Side-chain replacements in a nanobody against a YchJ family protein

The target was a YchJ family protein from Actinomycetes, possibly a single domain of it: SPTTKALYRERISAFVVGDAGYLLRTWHPATRPARLDVEGTADGPRWTGLEILTTTGGSAFHAEGTVAFRAHYTTADGPGVQEEHSRFLRHEGLWVYHSAL

The starting nanobody, numbered sequentially rather than by an antibody scheme, was: QVQLQESGGGLVQAGGSLRLSCAVSGSSFSINPMDWYRQAPGKQRELVASLIQGPFTYYADSVKGRFTITRDNAKNTVYLQMNSLKPEDTAVYYCHARVTSRYDPDYSYDYWGQGTQVTVSS

In silico complex, binder last:
């Protein structure tokens, strides 16, 4: 995908289906987690909605992109909201997730 | 400089609950990943929970279903809600964050809090 918005949506899908390989391949080495437990996502917060608030860069002509979003979820203790401003970079020619701003 | 300050530890009976807090200072931006580790006497430090990217999390098998990691960006604070506590959860709990270099995104730095003691009596 040539855009960071599209990459973000693909990574969300990968979490839902448990494709750890895809997640790790699209994660910048400097920030990549040591462990992913994609089988454990069913026991954690459940997605109920995603709002993309703003984006910068992230097209084929950019070296960096950002996505600000609000993710709505539920847990056994009730609903919650997680906000993140995510940074994406080109690494070896491909878009990857880097970090939260 | 980023600084992490844990609080909320203490003594609790088995079956009880505690909520740990990790206040983040020295940065105007959210930091990912943010993790909770613990170290019991005579054991190696182990990863307990991680808030990796947005709503994506990791939990150690020993705490799944009992512990929940969350973040409040307005307060620059990460929480660990610990329910149904067991004596085996007794440990010093540490907050950990990875921060990237502003000058080179290929470098990152790890920051640790001082730790907070959790003791679960039977």

All structures and binding effects described here were computed, and none was measured.

The first variant was P33F+G54A+F56Y+P105H. In the binder, P33 grazed target T31, the G54 backbone hydrogen-bonded to target E84, and F56 rested against target I12, F15 and W47. Binder P105 lay against target L89 and H98, with a backbone hydrogen bond to the latter. Predicted affinity decreased, and the starting design remained the baseline. No reliable pose emerged, so the loss could not be traced to any one replacement.

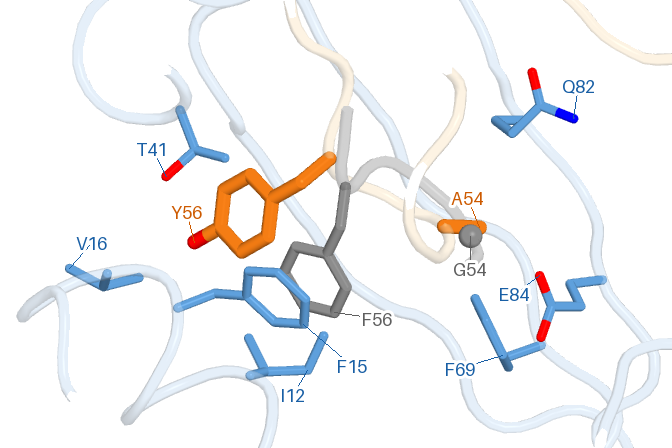
Binder F56Y and G54A near target I12, F15 and E84, with old side chains in gray, new ones in orange and target residues in blue. Throughout, dashed lines are the polar contacts of just the one model drawn; a bond that most other predictions lack is treated as absent in the text.

G54N+T100S+P105A revisited binder positions 54 and 105 and altered T100, which leaned on target H98. The modelled interface improved, making this the baseline. N54 contacted and hydrogen-bonded to target E84, S100 only brushed target T31 and H98, and A105 kept the backbone bond to H98. Binder S30, I31 and N73 gained hydrogen bonds to target S99, A100 and E84, respectively, while binder D106 lost its bond to target H28. The added polar contacts may explain the gain, although no replacement was isolated.

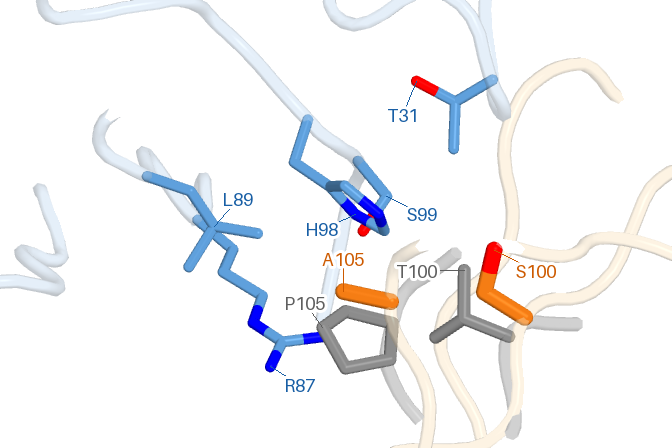
Binder P105A and T100S near target T31, L89 and H98.

N54P replaced the CDR2 asparagine that hydrogen-bonded to target E84. Predicted affinity was essentially unchanged, and the baseline stood. Proline lay against E84 without bonding to it, which suggested that this hydrogen bond was dispensable.

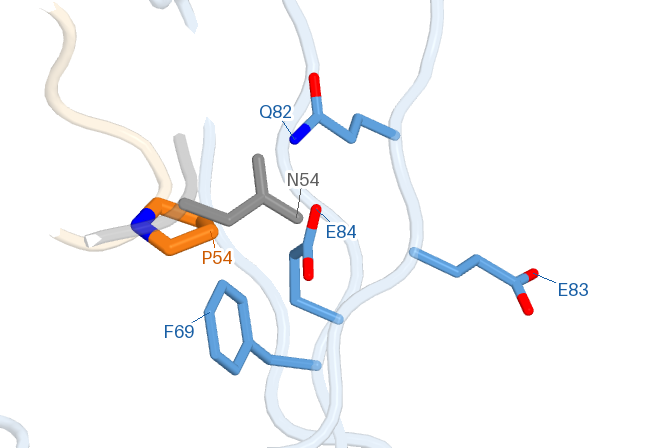
Binder N54P near target F69, Q82 and E84.

In S30F+Q53K+F56L, the outgoing S30 hydrogen-bonded to target S99, Q53 bonded to target R11 and touched F15 and Y97, and F56 met target I12 and F15. By the model, the variant was about as likely to bind as the baseline, which was kept. In a shifted pose, K53 formed a salt bridge with target E84 and a hydrogen bond to Y97, while L56 met target F15 and W47. F30 found no lasting partner, and binder I31 and N32 lost contacts. Gains in CDR2 apparently offset losses in CDR1.

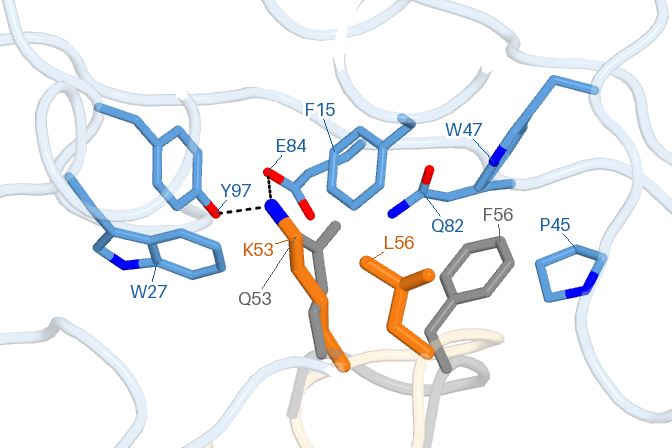
Binder Q53K and F56L near target F15, W47, E84 and Y97, with the old binder superimposed on the new pose.

N32F put an aromatic ring in place of a CDR1 asparagine that sat against target Y97 and S99. The modelled interface deteriorated, and the replacement was dropped. F32 only skimmed target Y97 and A100. The backbone bond between binder I31 and target A100 disappeared, as did a salt bridge between binder K64 and target D43. The ring was probably too bulky to let CDR1 settle against the target strand.

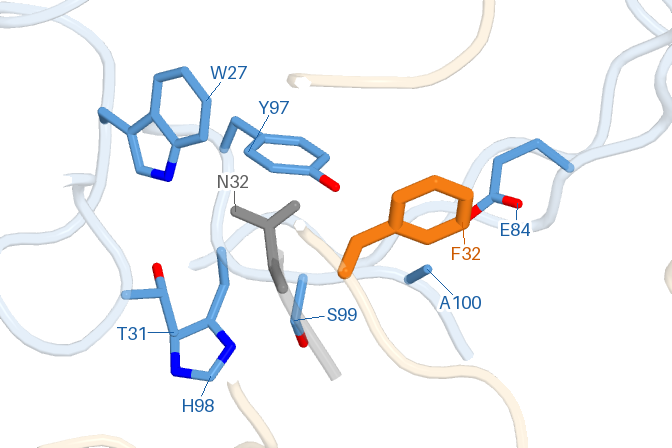
Binder N32F near target Y97, S99 and A100.

F56Q+S100Y+S101T changed binder F56, in contact with target I12 and F15, and two CDR3 serines. S100 lightly touched target T31 and H98, and S101 lightly touched target R87. Predicted affinity decreased sharply, with no dependable pose, and the baseline held. A polar glutamine would be a poor match for that hydrophobic patch, but the other replacements could also have been responsible.

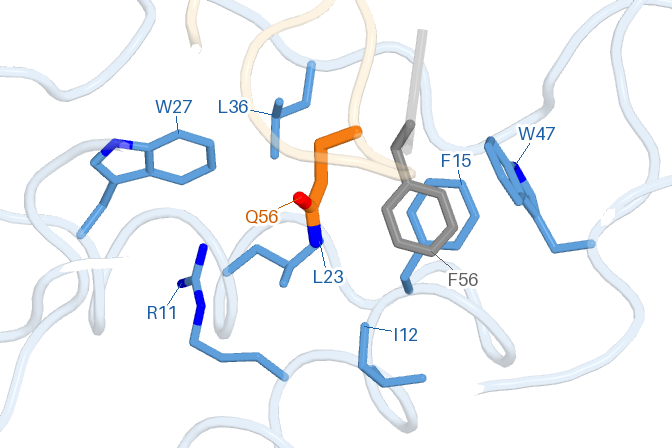
Binder F56Q near target I12, F15, L23 and W47.

Next came N32Y+F56L+S108D. Binder N32 adjoined target Y97 and S99, F56 adjoined target I12 and F15, and S108 hydrogen-bonded to the backbone of target A30. The variant was far less likely to bind, by the model, and was discarded without a credible pose. Because L56 had been tolerated in another combination, suspicion fell more on the ring at position 32 or the charge at 108.

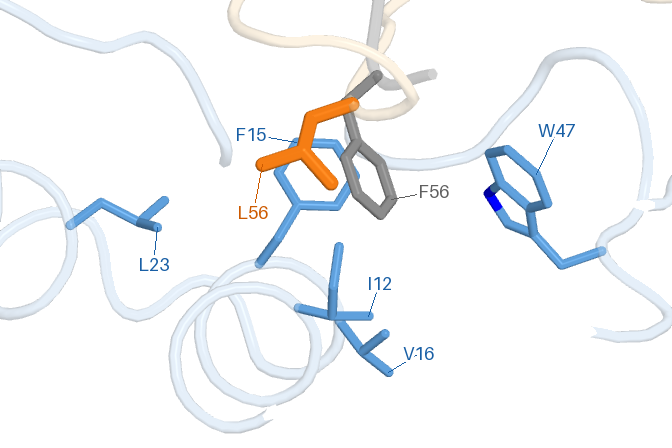
Binder F56L near target I12, F15 and W47.

N54P+Y58H+R102L+A105P spanned CDR2 and CDR3. Binder N54 bonded to target E84, Y58 lay against target D37, R102 grazed target R87, and A105 made a backbone bond to target H98. Predicted affinity increased, and all four replacements entered the baseline. P54 stayed against E84, H58 bonded to the backbone of D37, and L102 made a backbone hydrogen bond to R87. P105 kept the H98 bond and regained contact with target L89. Removing a positive charge beside R87 and covering L89 were plausible benefits, though neither was tested alone.

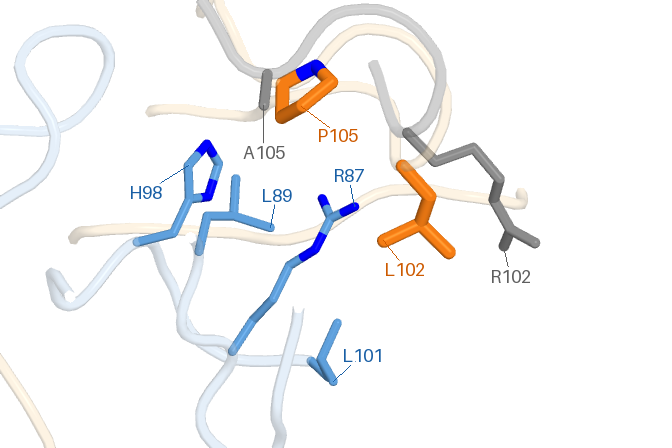
Binder A105P and R102L near target R87, L89 and H98.

T57E altered a CDR2 threonine that made only glancing contact with target G44 and P45. The modelled interface deteriorated severely, and threonine was retained. No trustworthy pose was obtained, and the faint original contacts did not explain so large an effect. A long, charged side chain may have been hard to accommodate beside this target loop.

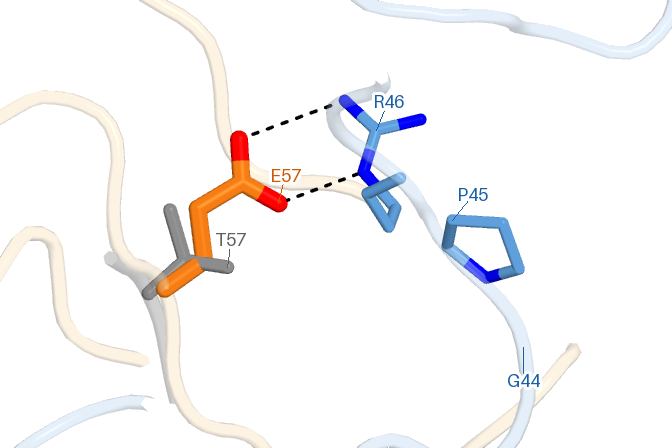
Binder T57E near target G44, P45 and R46.

P33A replaced a CDR1 proline that had no persistent contact with the target. By the model, the variant was more likely to bind, and it became the baseline. Alanine had no target partner either, but its surroundings rearranged. Binder N32 moved from target Y97 and S99 to T31, binder I52 exchanged target L36 for target P33, and binder Q53 gained a hydrogen bond to target S86. Releasing the proline's backbone constraint probably let the loops seat differently.

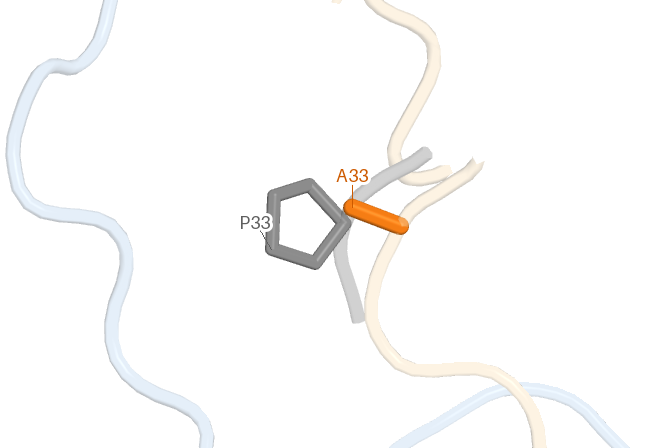
Binder P33A, with no target residue close enough to be drawn.

In I31R+Y59D+P105A, the outgoing I31 shared a backbone hydrogen bond with target A100, Y59 rested on target G44 and P45, and P105 engaged target L89 and H98. Predicted affinity decreased steeply, leaving the baseline in place. The pose shifted, R31 lay against target T31 and H98, and neither D59 nor A105 held a contact. Since A105 had appeared in an earlier baseline, the new charges seemed likelier causes, including an aspartate placed near target D43.

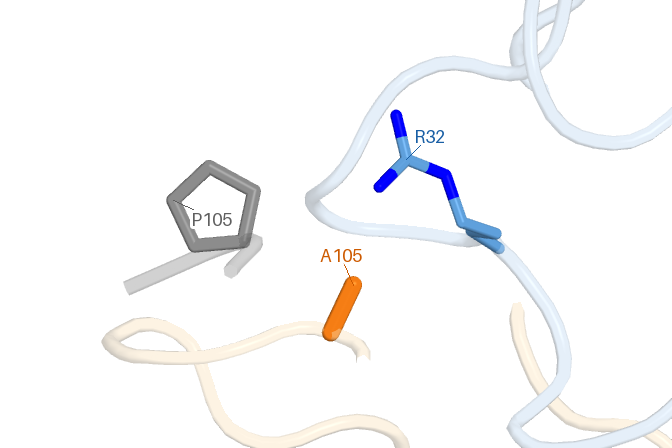
Binder P105A near target R32, with the old binder superimposed on the new pose.

N32M+P54K+T57R+H58Y followed. Binder N32 touched target T31, and P54 nestled among target W47, A71, Q82 and E84. Binder T57 and H58 both brushed target D37, with T57 also near W47. The model rated this variant much less likely to bind, and it was set aside. No convincing pose remained to inspect, but every replacement added bulk, and lysine may have fitted poorly in the partly hydrophobic site around P54.

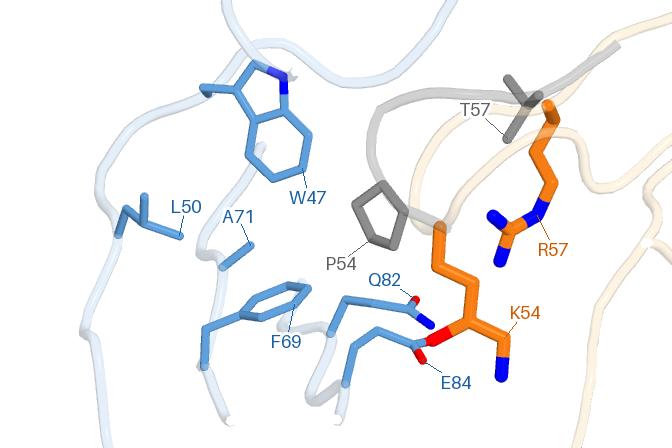
Binder P54K and T57R near target W47, A71, Q82 and E84.

L102Y changed the CDR3 leucine whose backbone hydrogen-bonded to target R87. Predicted affinity decreased, so leucine stayed. Tyrosine preserved the backbone bond, added a hydrogen bond to target E64, and lay against target R87 and L101. These richer contacts did not account for the loss, a reminder that more contact need not mean a better design.

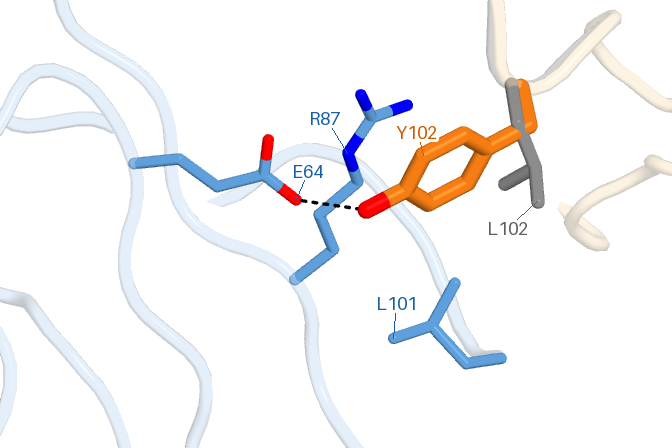
Binder L102Y near target E64, R87 and L101.

H58A shortened a CDR2 side chain that by then only grazed target D37. The modelled interface improved, and alanine was carried forward. A58 remained just as marginal a contact, but binder Q53 now lay against target E84 and hydrogen-bonded to it and to the backbone of target H85. Binder P54 lost contact with target Q82. The smaller side chain seemed to act indirectly, letting CDR2 settle into a better position.

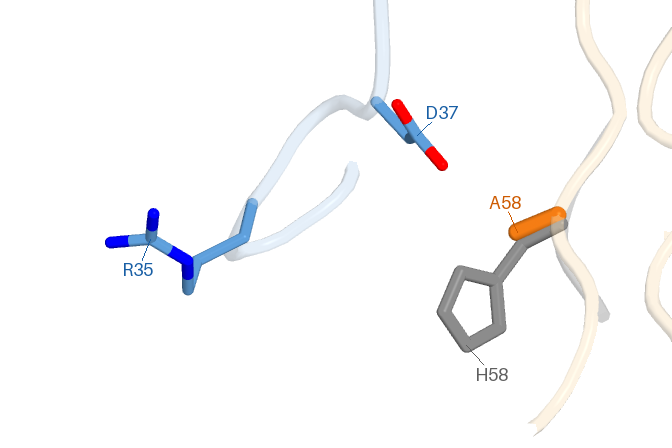
Binder H58A near target R35 and D37.

N32H+T57R+Y59L+S108F touched all three binding loops. Binder N32 contacted target T31, T57 skimmed target D37 and W47, Y59 covered target D43 and G44, and S108 bonded to the backbone of target A30. Predicted affinity decreased greatly, and the baseline was unchanged. With no reliable pose, the cause stayed uncertain, although enlarging position 32 or 57 had accompanied losses before, and phenylalanine could not supply the hydroxyl of S108.

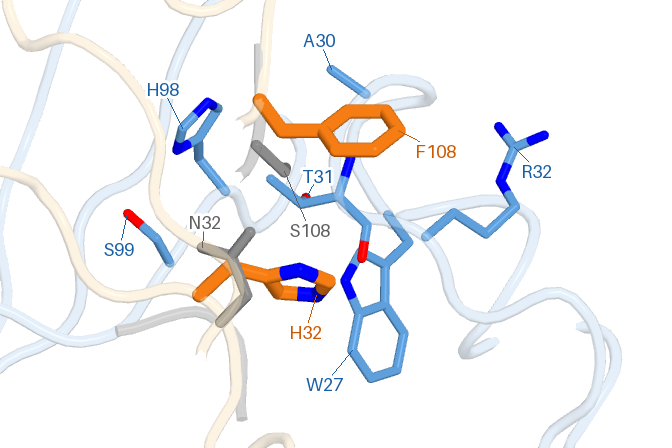
Binder N32H and S108F near target A30, T31 and H98.

Y59H alone replaced the tyrosine lying over target D43 and G44. The variant was less likely to bind, by the model, and was not adopted. Histidine reached target D43, G44 and P45 only weakly. Binder P54 and P55 gained contacts, but binder Q53 lost its bonds to target E84 and H85. The larger tyrosine ring probably helped hold CDR2 in register.

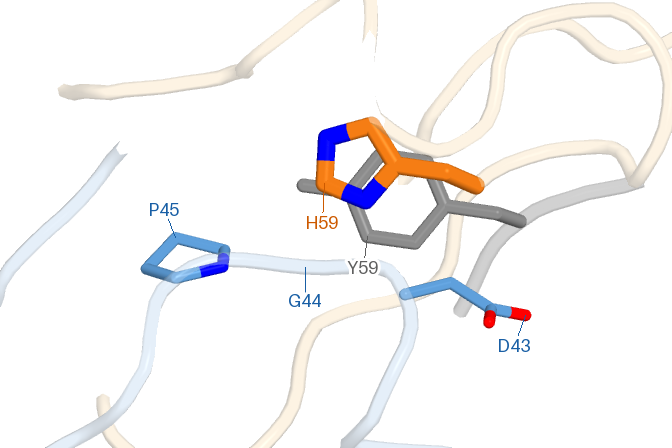
Binder Y59H near target D43, G44 and P45.

A58H+S101E+Y103R involved peripheral positions: binder A58 brushed target D37, S101 brushed target R87, and Y103 had no consistent partner. The modelled interface deteriorated, and the baseline was kept. H58 only skimmed target R35 and D37, E101 formed no salt bridge with R87, and R103 remained unengaged. Binder Q53 lost its bonds to target E84 and H85, mirroring H58A and pointing to the restored histidine as a likely contributor.

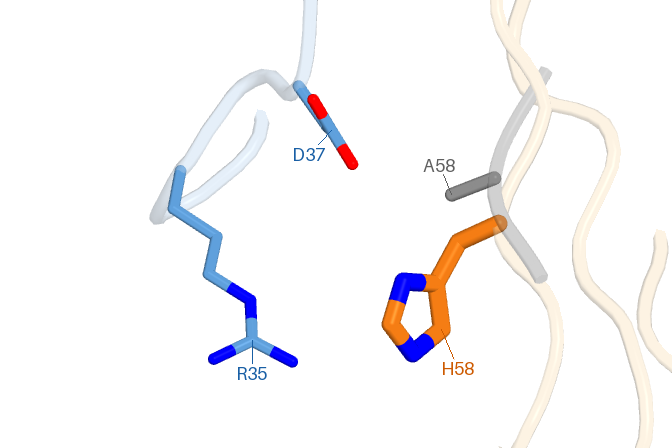
Binder A58H near target R35 and D37.

In A33N+A58K+Y103D+Y107V, binder A33 and Y103 had no regular target contact, while A58 and Y107 lightly touched target D37 and A30, respectively. Predicted affinity decreased, and the variant was rejected. K58 made no salt bridge with D37, and the other new side chains found no stable partners. Binder Q53 bonded to target R11 but lost target F69 and E84. This again fitted a preference for a small residue at 58, without isolating it.

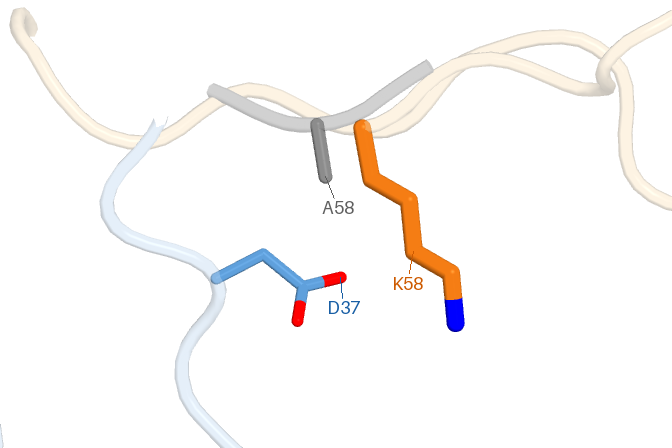
Binder A58K near target D37.

The best design was the baseline established by H58A, which differed from the start by P33A+G54P+Y58A+T100S+R102L. Its interface was confidently modelled, and its predicted affinity had increased greatly over that of the starting nanobody.

Its sequence was: QVQLQESGGGLVQAGGSLRLSCAVSGSSFSINAMDWYRQAPGKQRELVASLIQPPFTAYADSVKGRFTITRDNAKNTVYLQMNSLKPEDTAVYYCHARVSSLYDPDYSYDYWGQGTQVTVSS

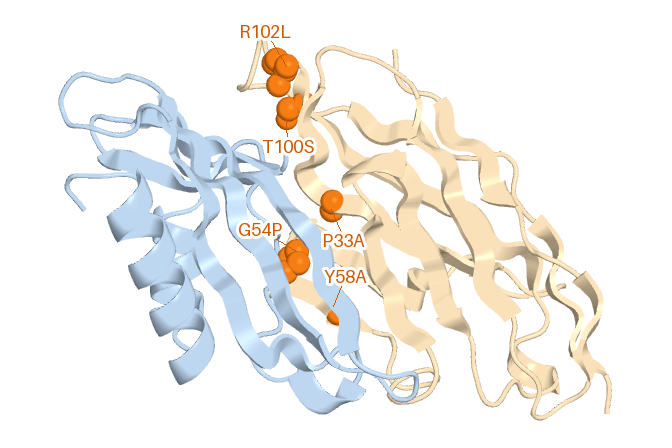
The final complex, with the target in pale blue, the binder in pale orange and side chains that differ from the start as orange spheres.

For this target, the predictions favored a largely hydrophobic CDR2 surrounding one polar anchor. Binder I52, P54, P55 and F56 covered a surface that included target I12, F15, L23, W27, L36, W47 and A71, while binder Q53 hydrogen-bonded to target E84, H85, S86 and Y97. Binder Y59 lay over target D43 and G44, and the framework contributed salt bridges from K64 to target D43 and from R71 to target E84.

On the flanks, the predictions favored keeping the backbone bonds from binder I31, L102 and P105 to target A100, R87 and H98, along with the serines at 30 and 108 that bonded to target S99 and A30. Alanine was preferred at binder positions 33 and 58, apparently because it helped neighboring residues fit. They disfavored bulky side chains at 32, long charged ones at 57, histidine in place of Y59 and tyrosine in place of L102.